User: What surface does the binder cover on this target, a metallo-beta-lactamase domain-containing protein from Campylobacter?

Target: MKKSLLSLALFCTLAFCADDEVVSKQNDQVWIGAMGGCKLYVFSLKTTDAPVDKLIAKDEAQKELVANTKNLPNKHNVMFAKCDDYTALIDSGYEDSLEVLKYDLQTFGKIKPEDLTYVIITHAHPDHIGGLIDGGKKTFKNAKLFIDEKEWDYWMKGKDERTKEILSLYKDDKSFFDHKKPLFDGALKIMAIPAYGHTPGHNMISFESDNDKIIFIADLLHVLAVQEVEPSISITYDIDPAQAAKTREKVLDGLEDETTKIVGAHMPYKSPITLPE

Starting binder: MSKELENKYVAKAKELLGSPGKIDKIVVTYLENEDGEYLLVNLDYEGKFYQYEFELNESGDPDDSDVTLWSFDL

Predicted starting complex, target first:
């Protein structure tokens, strides 16, 4: 009798008198900067272990490097630019991170999905296009999609039916990259840079104004601590591992001046960094 | 971020909203960047989204001069 009365009273007290529930979050999901009159954001949508077991080590020295390297977890990053006359999202994460993407756009970007002007796709693996679909419909119903024609053609002619479904939502509202000029007018120059091998039409996206430059390298790297030391080590995710390795070597060699910062889609860091570390 | 500090800013956000009844959802986000430290108080109330962005000061007490509001219909 007393136990049931106490339980009932406690339940009634909690049900009628409980304060509003407050969810608390830290800023480990976002980096915010400025360039060319725009705000730039990196949204970290998900954290996973570095995919060390997917690396392709070919000789004993490479196997020892992989085995003896300590790796931080990967943050899965997308970028967002908010400018006076447009907004642009670069990649969209996994399907299961869509609610995190919407939260970050709303909370930090101060926009709704329907306010997005442009979505730029570096390549069409599932962890880059997953946020483009919401309940079978466009997430970004007013956005124009930018992608490499080689990437579009590869996936639309392939056998991955889910990727075709997602991309097809935007078929009437897309443009292909023009690699010869900035994608949009303005002081912030956003360029698509071919970086083929990981996929046939994989691109990096550069952001430049005056003397400031950031490159979103997308999937050039998957395990930073290993692949920075030995760029020839590719990963089983690469459609053309040999071409991916050549592309990685060329890009990393071009970054040795230490003035250009990068953001990776799969990096231990949300913030832009210089290489080498 | 202490719960005590968080509660002060949530209470201030509710006051600025007009001291409403039950709030559907409250999310507080601590944000630190090169411009300063911020507490973002998101309130879902009666079909609308409200964000009160507070710039944190040395006193730890909310001030009307340190807040920005952004809102839209859900």
């Amino acid at each position: 009798m007393k136990k049931s009365l106490l339980s009932l009273a406690l339940f009634c007290t909690l049900a009628f008198c409980a304060d509003d529930e407050v969810v608390s979050k830290q800023n480990d999901q976002v980096w915010i900067g400025a360039m060319g009159g725009c705000k730039l954001y990196v949204f970290s949508l998900k954290t996973t272990d570095a995919p060390v077991d997917k690396l392709i080590a070919k000789d004993e020295a490479q196997k020892e490097l992989v085995a003896n390297t300590k790796n931080l977890p990967n943050k899965h990053n997308v970028m967002f630019a908010k400018c006076d006359d447009y907004t642009a999202l670069i990649d969209s994460g996994y399907e299961d991170s869509l609610e995190v993407l919407k939260y970050d756009l709303q909370t930090f970007g101060k926009i709704k999905p329907e306010d997005l002007t442009y979505v730029i796709i570096t390549h069409a693996h599932p962890d880059h296009i997953g946020g483009l679909i919401d309940g079978g419909k466009k997430t970004f119903k007013n956005a124009k999609l930018f992608i490499d024609e080689k990437e579009w053609d590869y996936w639309m002619k392939g056998k991955d039916e889910r990727t075709k479904e997602i991309l097809s939502l935007y078929k009437d509202d897309k443009s292909f990259f023009d690699h010869k000029k900035p994608l949009f007018d303005g002081a912030l120059k956003i360029m698509a840079i071919p970086a083929y091998g990981h996929t046939p039409g994989h691109n990096m996206i550069s952001f430049e104004s005056d003397n400031d430059k950031i490159i979103f390298i997308a999937d050039l790297l998957h395990v930073l601590a290993v692949q920075e030391v030995e760029p020839s080590i590719s990963i089983t995710y690469d459609i053309d591992p040999a071409q991916a390795a050549k592309t990685r070597e060329k890009v990393l060699d071009g970054l040795e001046d230490e003035t250009t910062k990068i953001v990776g889609a799969h990096m231990p860091y949300k913030s832009p960094i210089t290489l080498p570390e | 971020m202490s719960k005590e500090l968080e509660n002060k800013y949530v209470a201030k956000a509710k006051e600025l909203l007009g001291s409403p009844g039950k709030i559907d959802k409250i999310v507080v986000t601590y944000l630190e960047n090169e411009d300063g430290e911020y507490l973002l108080v998101n309130l879902d109330y009666e079909g609308k989204f409200y964000q009160y962005e507070f710039e944190l000061n040395e006193s730890g007490d909310p001030d009307d001069s340190d807040v920005t509001l952004w809102s839209f219909d859900l």

Advisor: It covers an exposed strand around target V23 to Q26, its flanking loops, and a helix and loop spanning target Y103 to K112. The binder's first strand pairs with that strand, its helix lies alongside, and its other strands reach the second patch. All structures and binding effects here are computed predictions, not experimental findings.

User: What does Y30F do in the binder's first strand?

Advisor: It is predicted to be neutral. Both residues make backbone hydrogen bonds to target K25 and N27, which need no tyrosine hydroxyl. The start remains the running best.

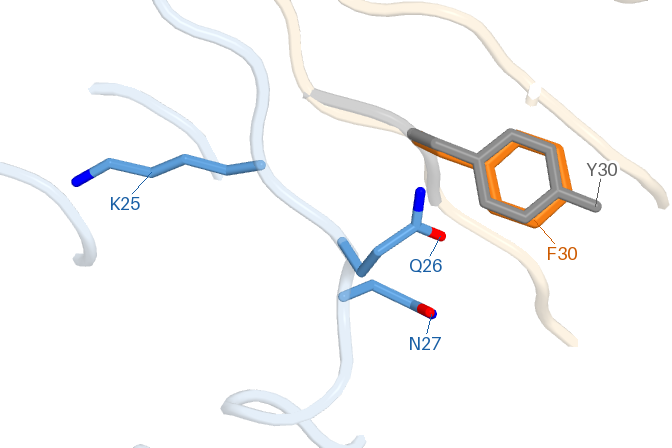
Y30F beside target K25, Q26 and N27, with the old side chain gray, the new one orange and target residues blue. Dashes in these pictures mark polar contacts in a single prediction; the text goes by what most predictions agree on, which may be fewer bonds.

User: And V27H + E53W?

Advisor: Predicted affinity decreases sharply, and the variant has no reliable placement. Binder V27 originally touches target K25 and Y103, while binder E53, in the third strand, forms a salt bridge with target K110. Added bulk or lost charge could be responsible.

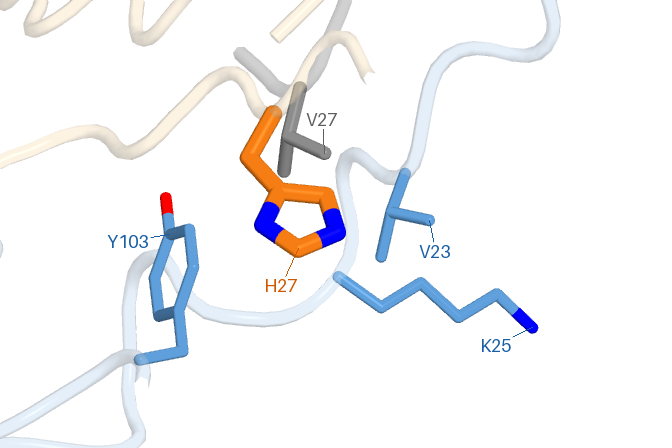
V27H near target V23, K25 and Y103.

User: What about T29I, in the first strand?

Advisor: It is expected to enhance affinity and becomes the running best. Threonine contacts target K25 and F108 and hydrogen-bonds to target Y103; isoleucine instead rests against target N27 and F108. Binder W70 gains a hydrogen bond to the backbone of target Q106, while binder N42 loses one to target T107. A branched, nonpolar side chain may suit the aromatic neighbor better.

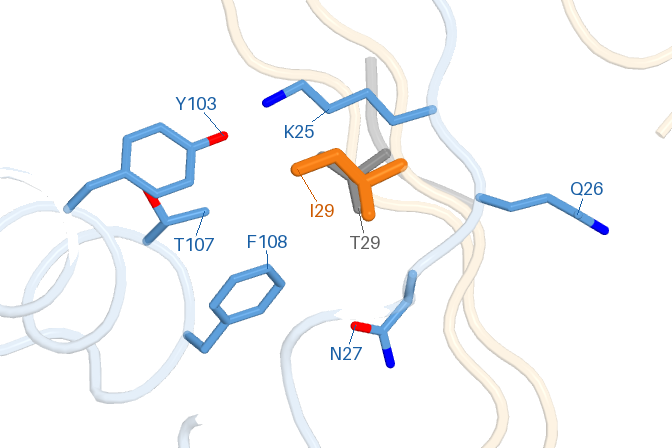
T29I among target K25, N27, Y103 and F108.

User: How does Y30F fare on that background?

Advisor: Predicted affinity is essentially unchanged. Phenylalanine keeps both backbone bonds and adds contact with target Q26, but is not carried forward.

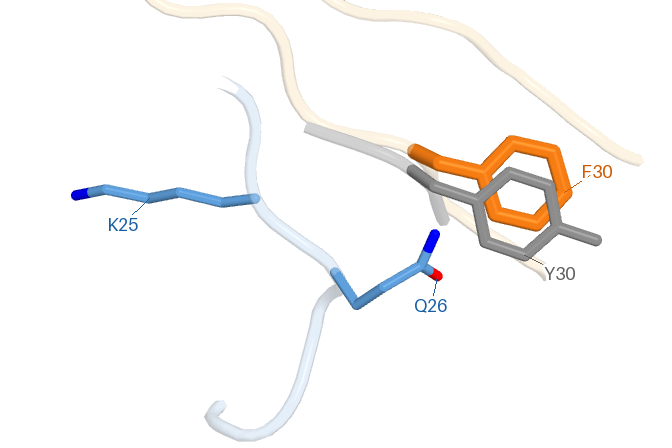
Y30F beside target K25 and Q26.

User: What happens with V27T + Q51H?

Advisor: This variant is predicted to bind far worse, with no dependable pose. It makes binder V27 polar where it meets target K25, and replaces the third-strand glutamine that hydrogen-bonds to the backbone of target T107. Either mutation could be at fault.

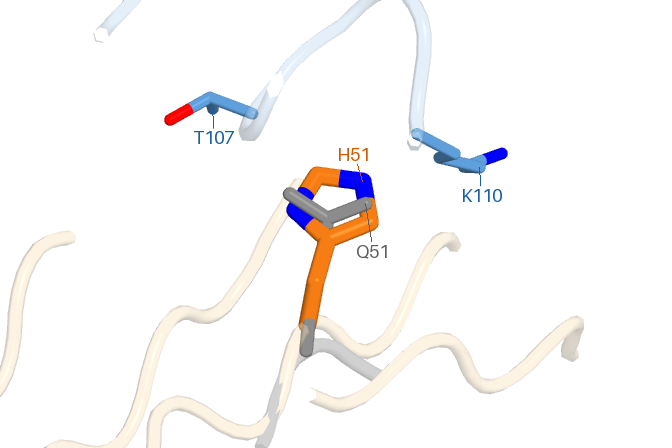
Q51H near target T107 and K110.

User: And N7L + T68E?

Advisor: The pair is predicted to improve binding and joins the running best. In the binder's helix, leucine grazes target V22, where asparagine has no stable contact. In the fourth strand, glutamate turns a glancing contact with target K110 into packing and a salt bridge. Charge pairing is a plausible cause, though neither mutation appears alone.

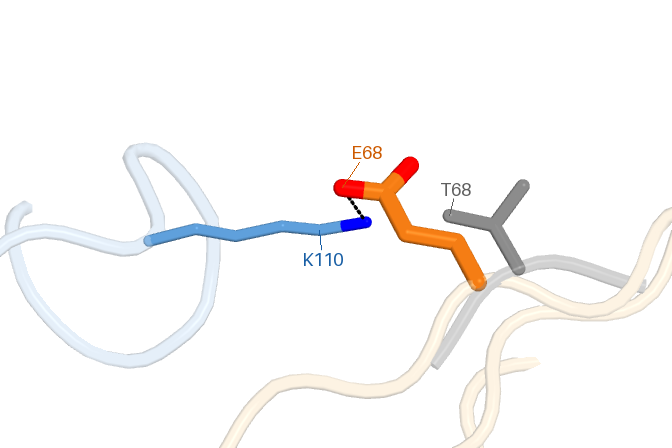
T68E beside target K110.

User: What does L31N do in the first strand?

Advisor: It is predicted to be neutral. Asparagine retains leucine's contacts with target N27 and F108 and adds a hydrogen bond to the former, perhaps offsetting lost nonpolar surface. Leucine stays.

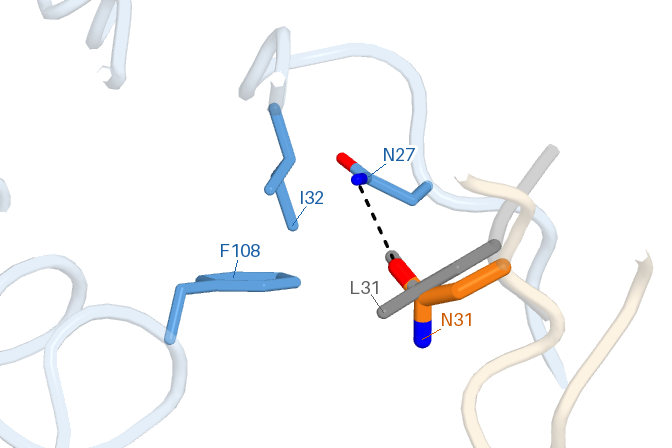
L31N near target N27, I32 and F108.

User: How about V10F, in the helix?

Advisor: It is expected to reduce affinity, so valine stays. Valine sits against target V22, whereas phenylalanine contacts target D20 instead. The ring may be too large for the original spot, and an aspartate is a poor nonpolar partner.

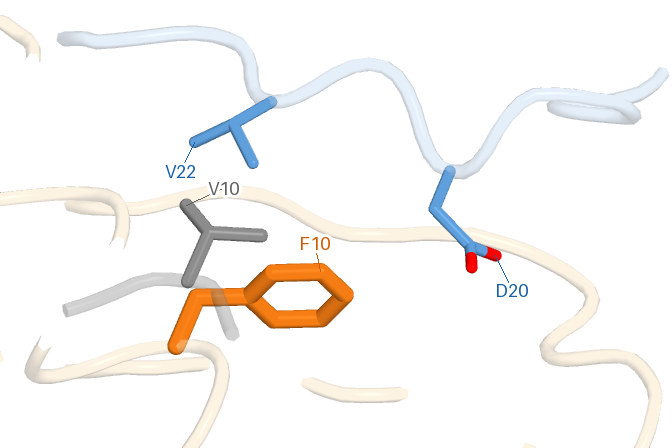
V10F near target D20 and V22.

User: And I29M + Y30F?

Advisor: Together they are predicted to impair binding. Methionine reaches target K25 and N27 as well as F108, but binder position 30 loses its backbone bonds, and binder W70 and F72 lose contact with target K112. Since Y30F alone is predicted to be neutral, methionine is the likelier cause, perhaps by disturbing the strand pairing.

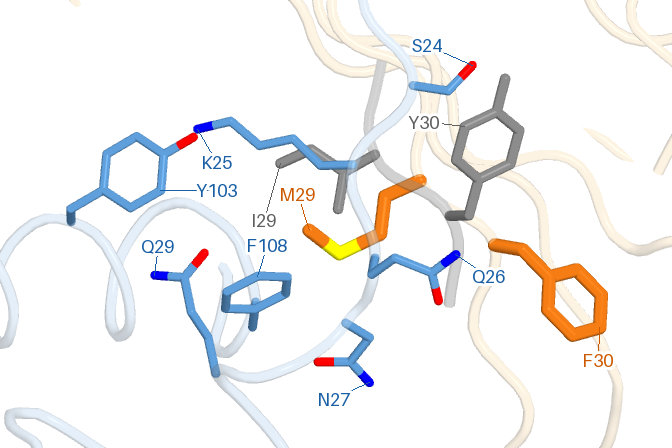
I29M + Y30F near target K25, Q26, N27 and F108.

User: What comes of I23R + V28K?

Advisor: The pair is predicted to be strongly deleterious, leaving the pose uncertain. Binder I23, in a loop, contacts target D20, and binder V28 pairs its backbone with target V23 and K25. Long, charged replacements may disrupt this end of the pairing, though their effects cannot be separated.

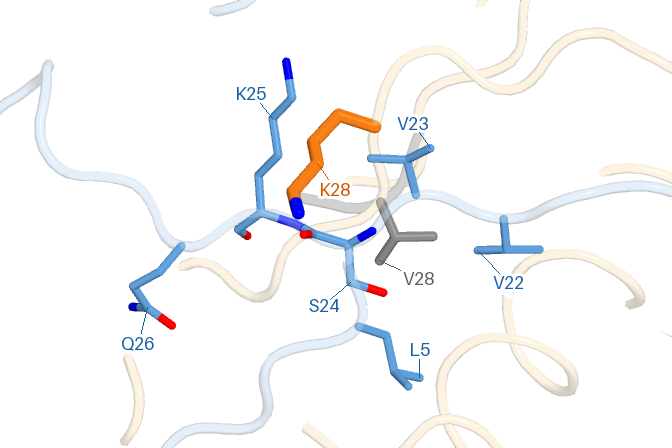
V28K, laid onto the earlier design's pose, near target V22, V23, S24 and K25.

User: What about E32R, in the first strand?

Advisor: Predicted affinity holds about level. Neither residue touches the target consistently, which may be why reversing the charge matters little. Glutamate stays.

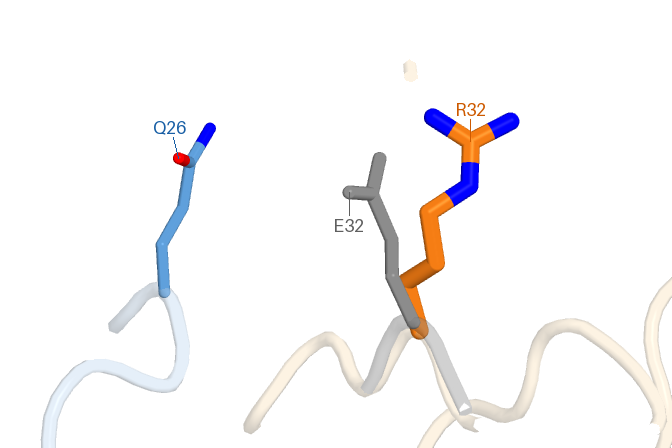
E32R near target Q26.

User: And its neighbor, N33T?

Advisor: Predicted affinity increases, making this the running best. Both residues lie against target I32, but binder V28, Y30 and L31 now gain contacts with target V22, Q26 and I32, respectively. Threonine favors strand geometry and may steady the pairing.

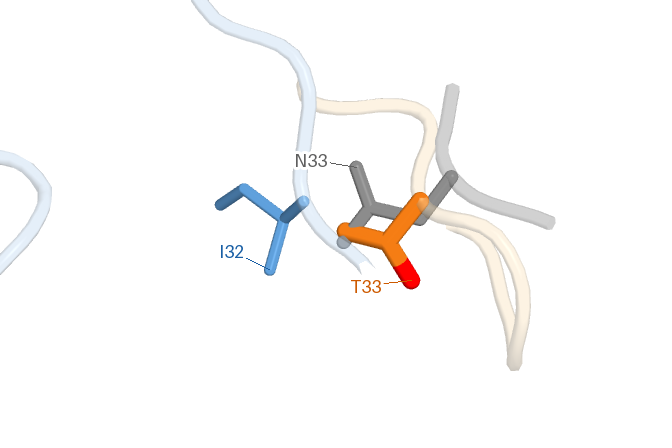
N33T beside target I32.

User: What does L31N do with T33 present?

Advisor: Here it is predicted to be beneficial and is carried forward. Asparagine gives up leucine's contact with target I32, keeps target F108 and hydrogen-bonds to target N27. Binder E34 now meets target I32. The same hydrogen bond appears in the earlier, neutral variant, so the benefit seems to depend on the surroundings.

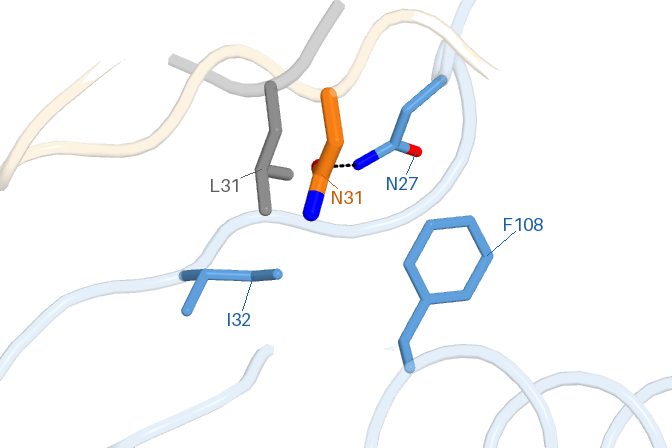
L31N near target N27, I32 and F108.

User: How does I26Y + L40V fare?

Advisor: It is predicted to bind much worse. In the first strand, tyrosine keeps isoleucine's contacts and adds target F16 and a backbone bond to target E21. However, the shorter valine in the second strand loses target F108, and binder E68 loses packing against target K110. Those losses may outweigh the gains, but neither mutation is isolated.

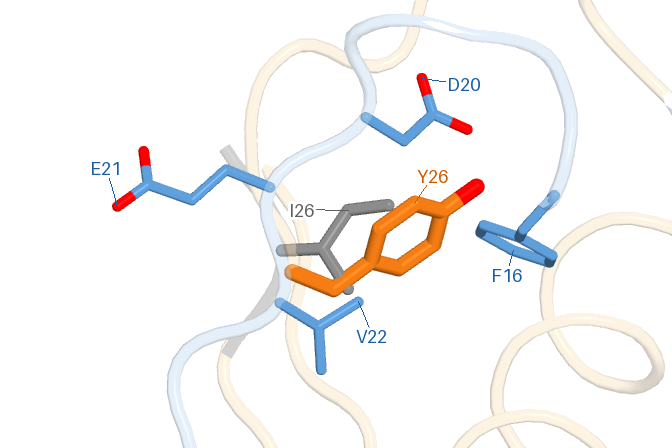
I26Y among target F16, D20, E21 and V22.

User: And T33V?

Advisor: It is predicted to be deleterious. Valine still touches target I32, but binder E34 no longer does. Valine has threonine's shape and also favors strands, which suggests the hydroxyl matters, although no hydrogen bond from it to the target is evident. Threonine stays.

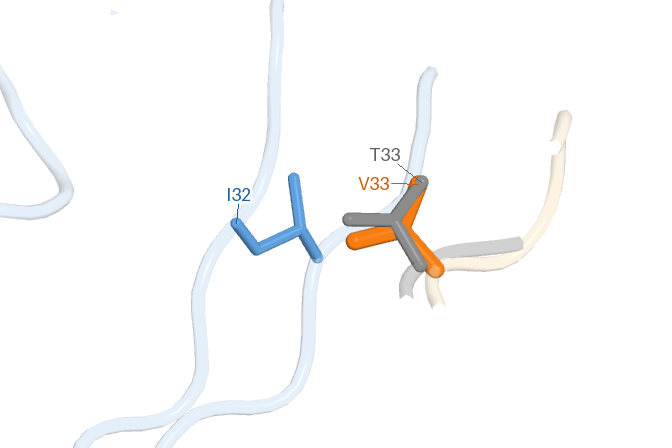
T33V beside target I32.

User: What about K3S, near the start of the helix?

Advisor: It is expected to leave affinity about the same. Lysine only brushes target V22 and S24, and serine makes no lasting contact, so little seems to be lost. It is not kept.

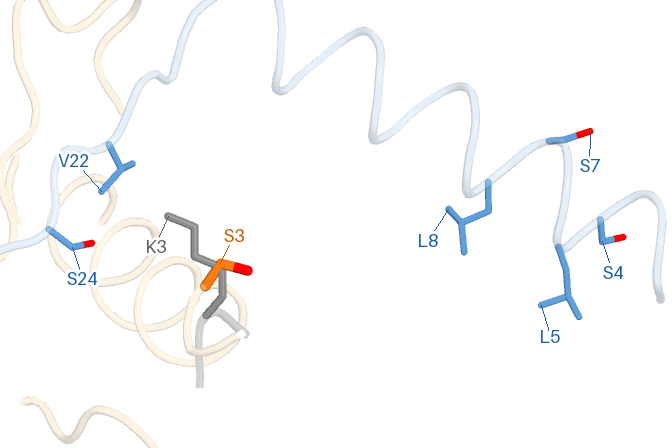
K3S near target L5, V22 and S24.

User: And E4Q, next to it?

Advisor: It is predicted to be neutral and is not kept. Neither side chain steadily engages the target, so the charge appears dispensable.

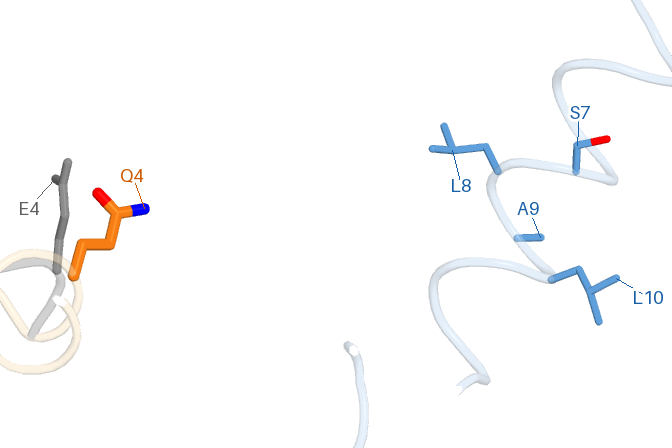
E4Q near target S7, L8, A9 and L10.

User: Which design is best overall?

Advisor: The one carrying N7L + T29I + L31N + N33T + T68E. It is predicted to bind far better than the start, with a confidently modelled interface.

Final binder: MSKELELKYVAKAKELLGSPGKIDKIVVIYNETEDGEYLLVNLDYEGKFYQYEFELNESGDPDDSDVELWSFDL

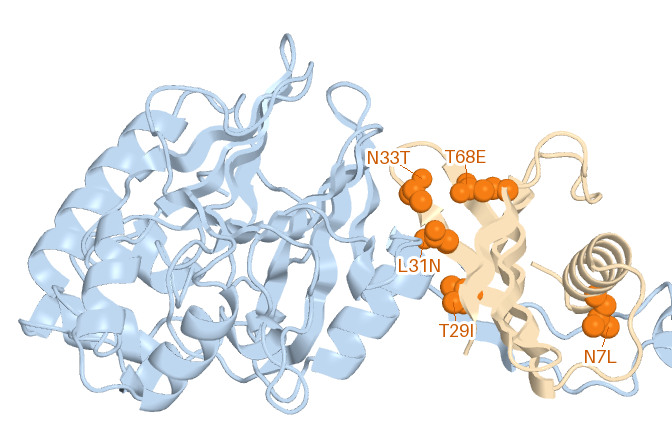
The final complex, with the target pale blue, the binder pale orange and side chains that differ from the start as orange spheres.

User: What does this target want from a binder?

Advisor: The predictions favor backbone pairing through binder I26, V28 and Y30 along target V23 to N27, with compact, nonpolar binder V10, I26 and V28 covering target V22. Around target F108, they favor isoleucine at binder position 29, with binder L40 alongside. Threonine suits binder position 33 beside target I32, and with it, asparagine suits position 31 beside target N27.

The best design also pairs charges: binder K14 with target D20, and binder E53 and E68 with target K110. Binder Q51 hydrogen-bonds to the backbone of target T107, while aromatic binder W70 and F72 cover target Q106 and K112.

The predictions disfavor phenylalanine at binder position 10, valine at 33 and probably methionine at 29. Every variant changing binder positions 26, 27 or 28 has much lower predicted affinity, although each carries a second mutation. The substitutions at binder positions 3, 4 and 32 matter little, and extra contacts alone do not guarantee better predicted binding.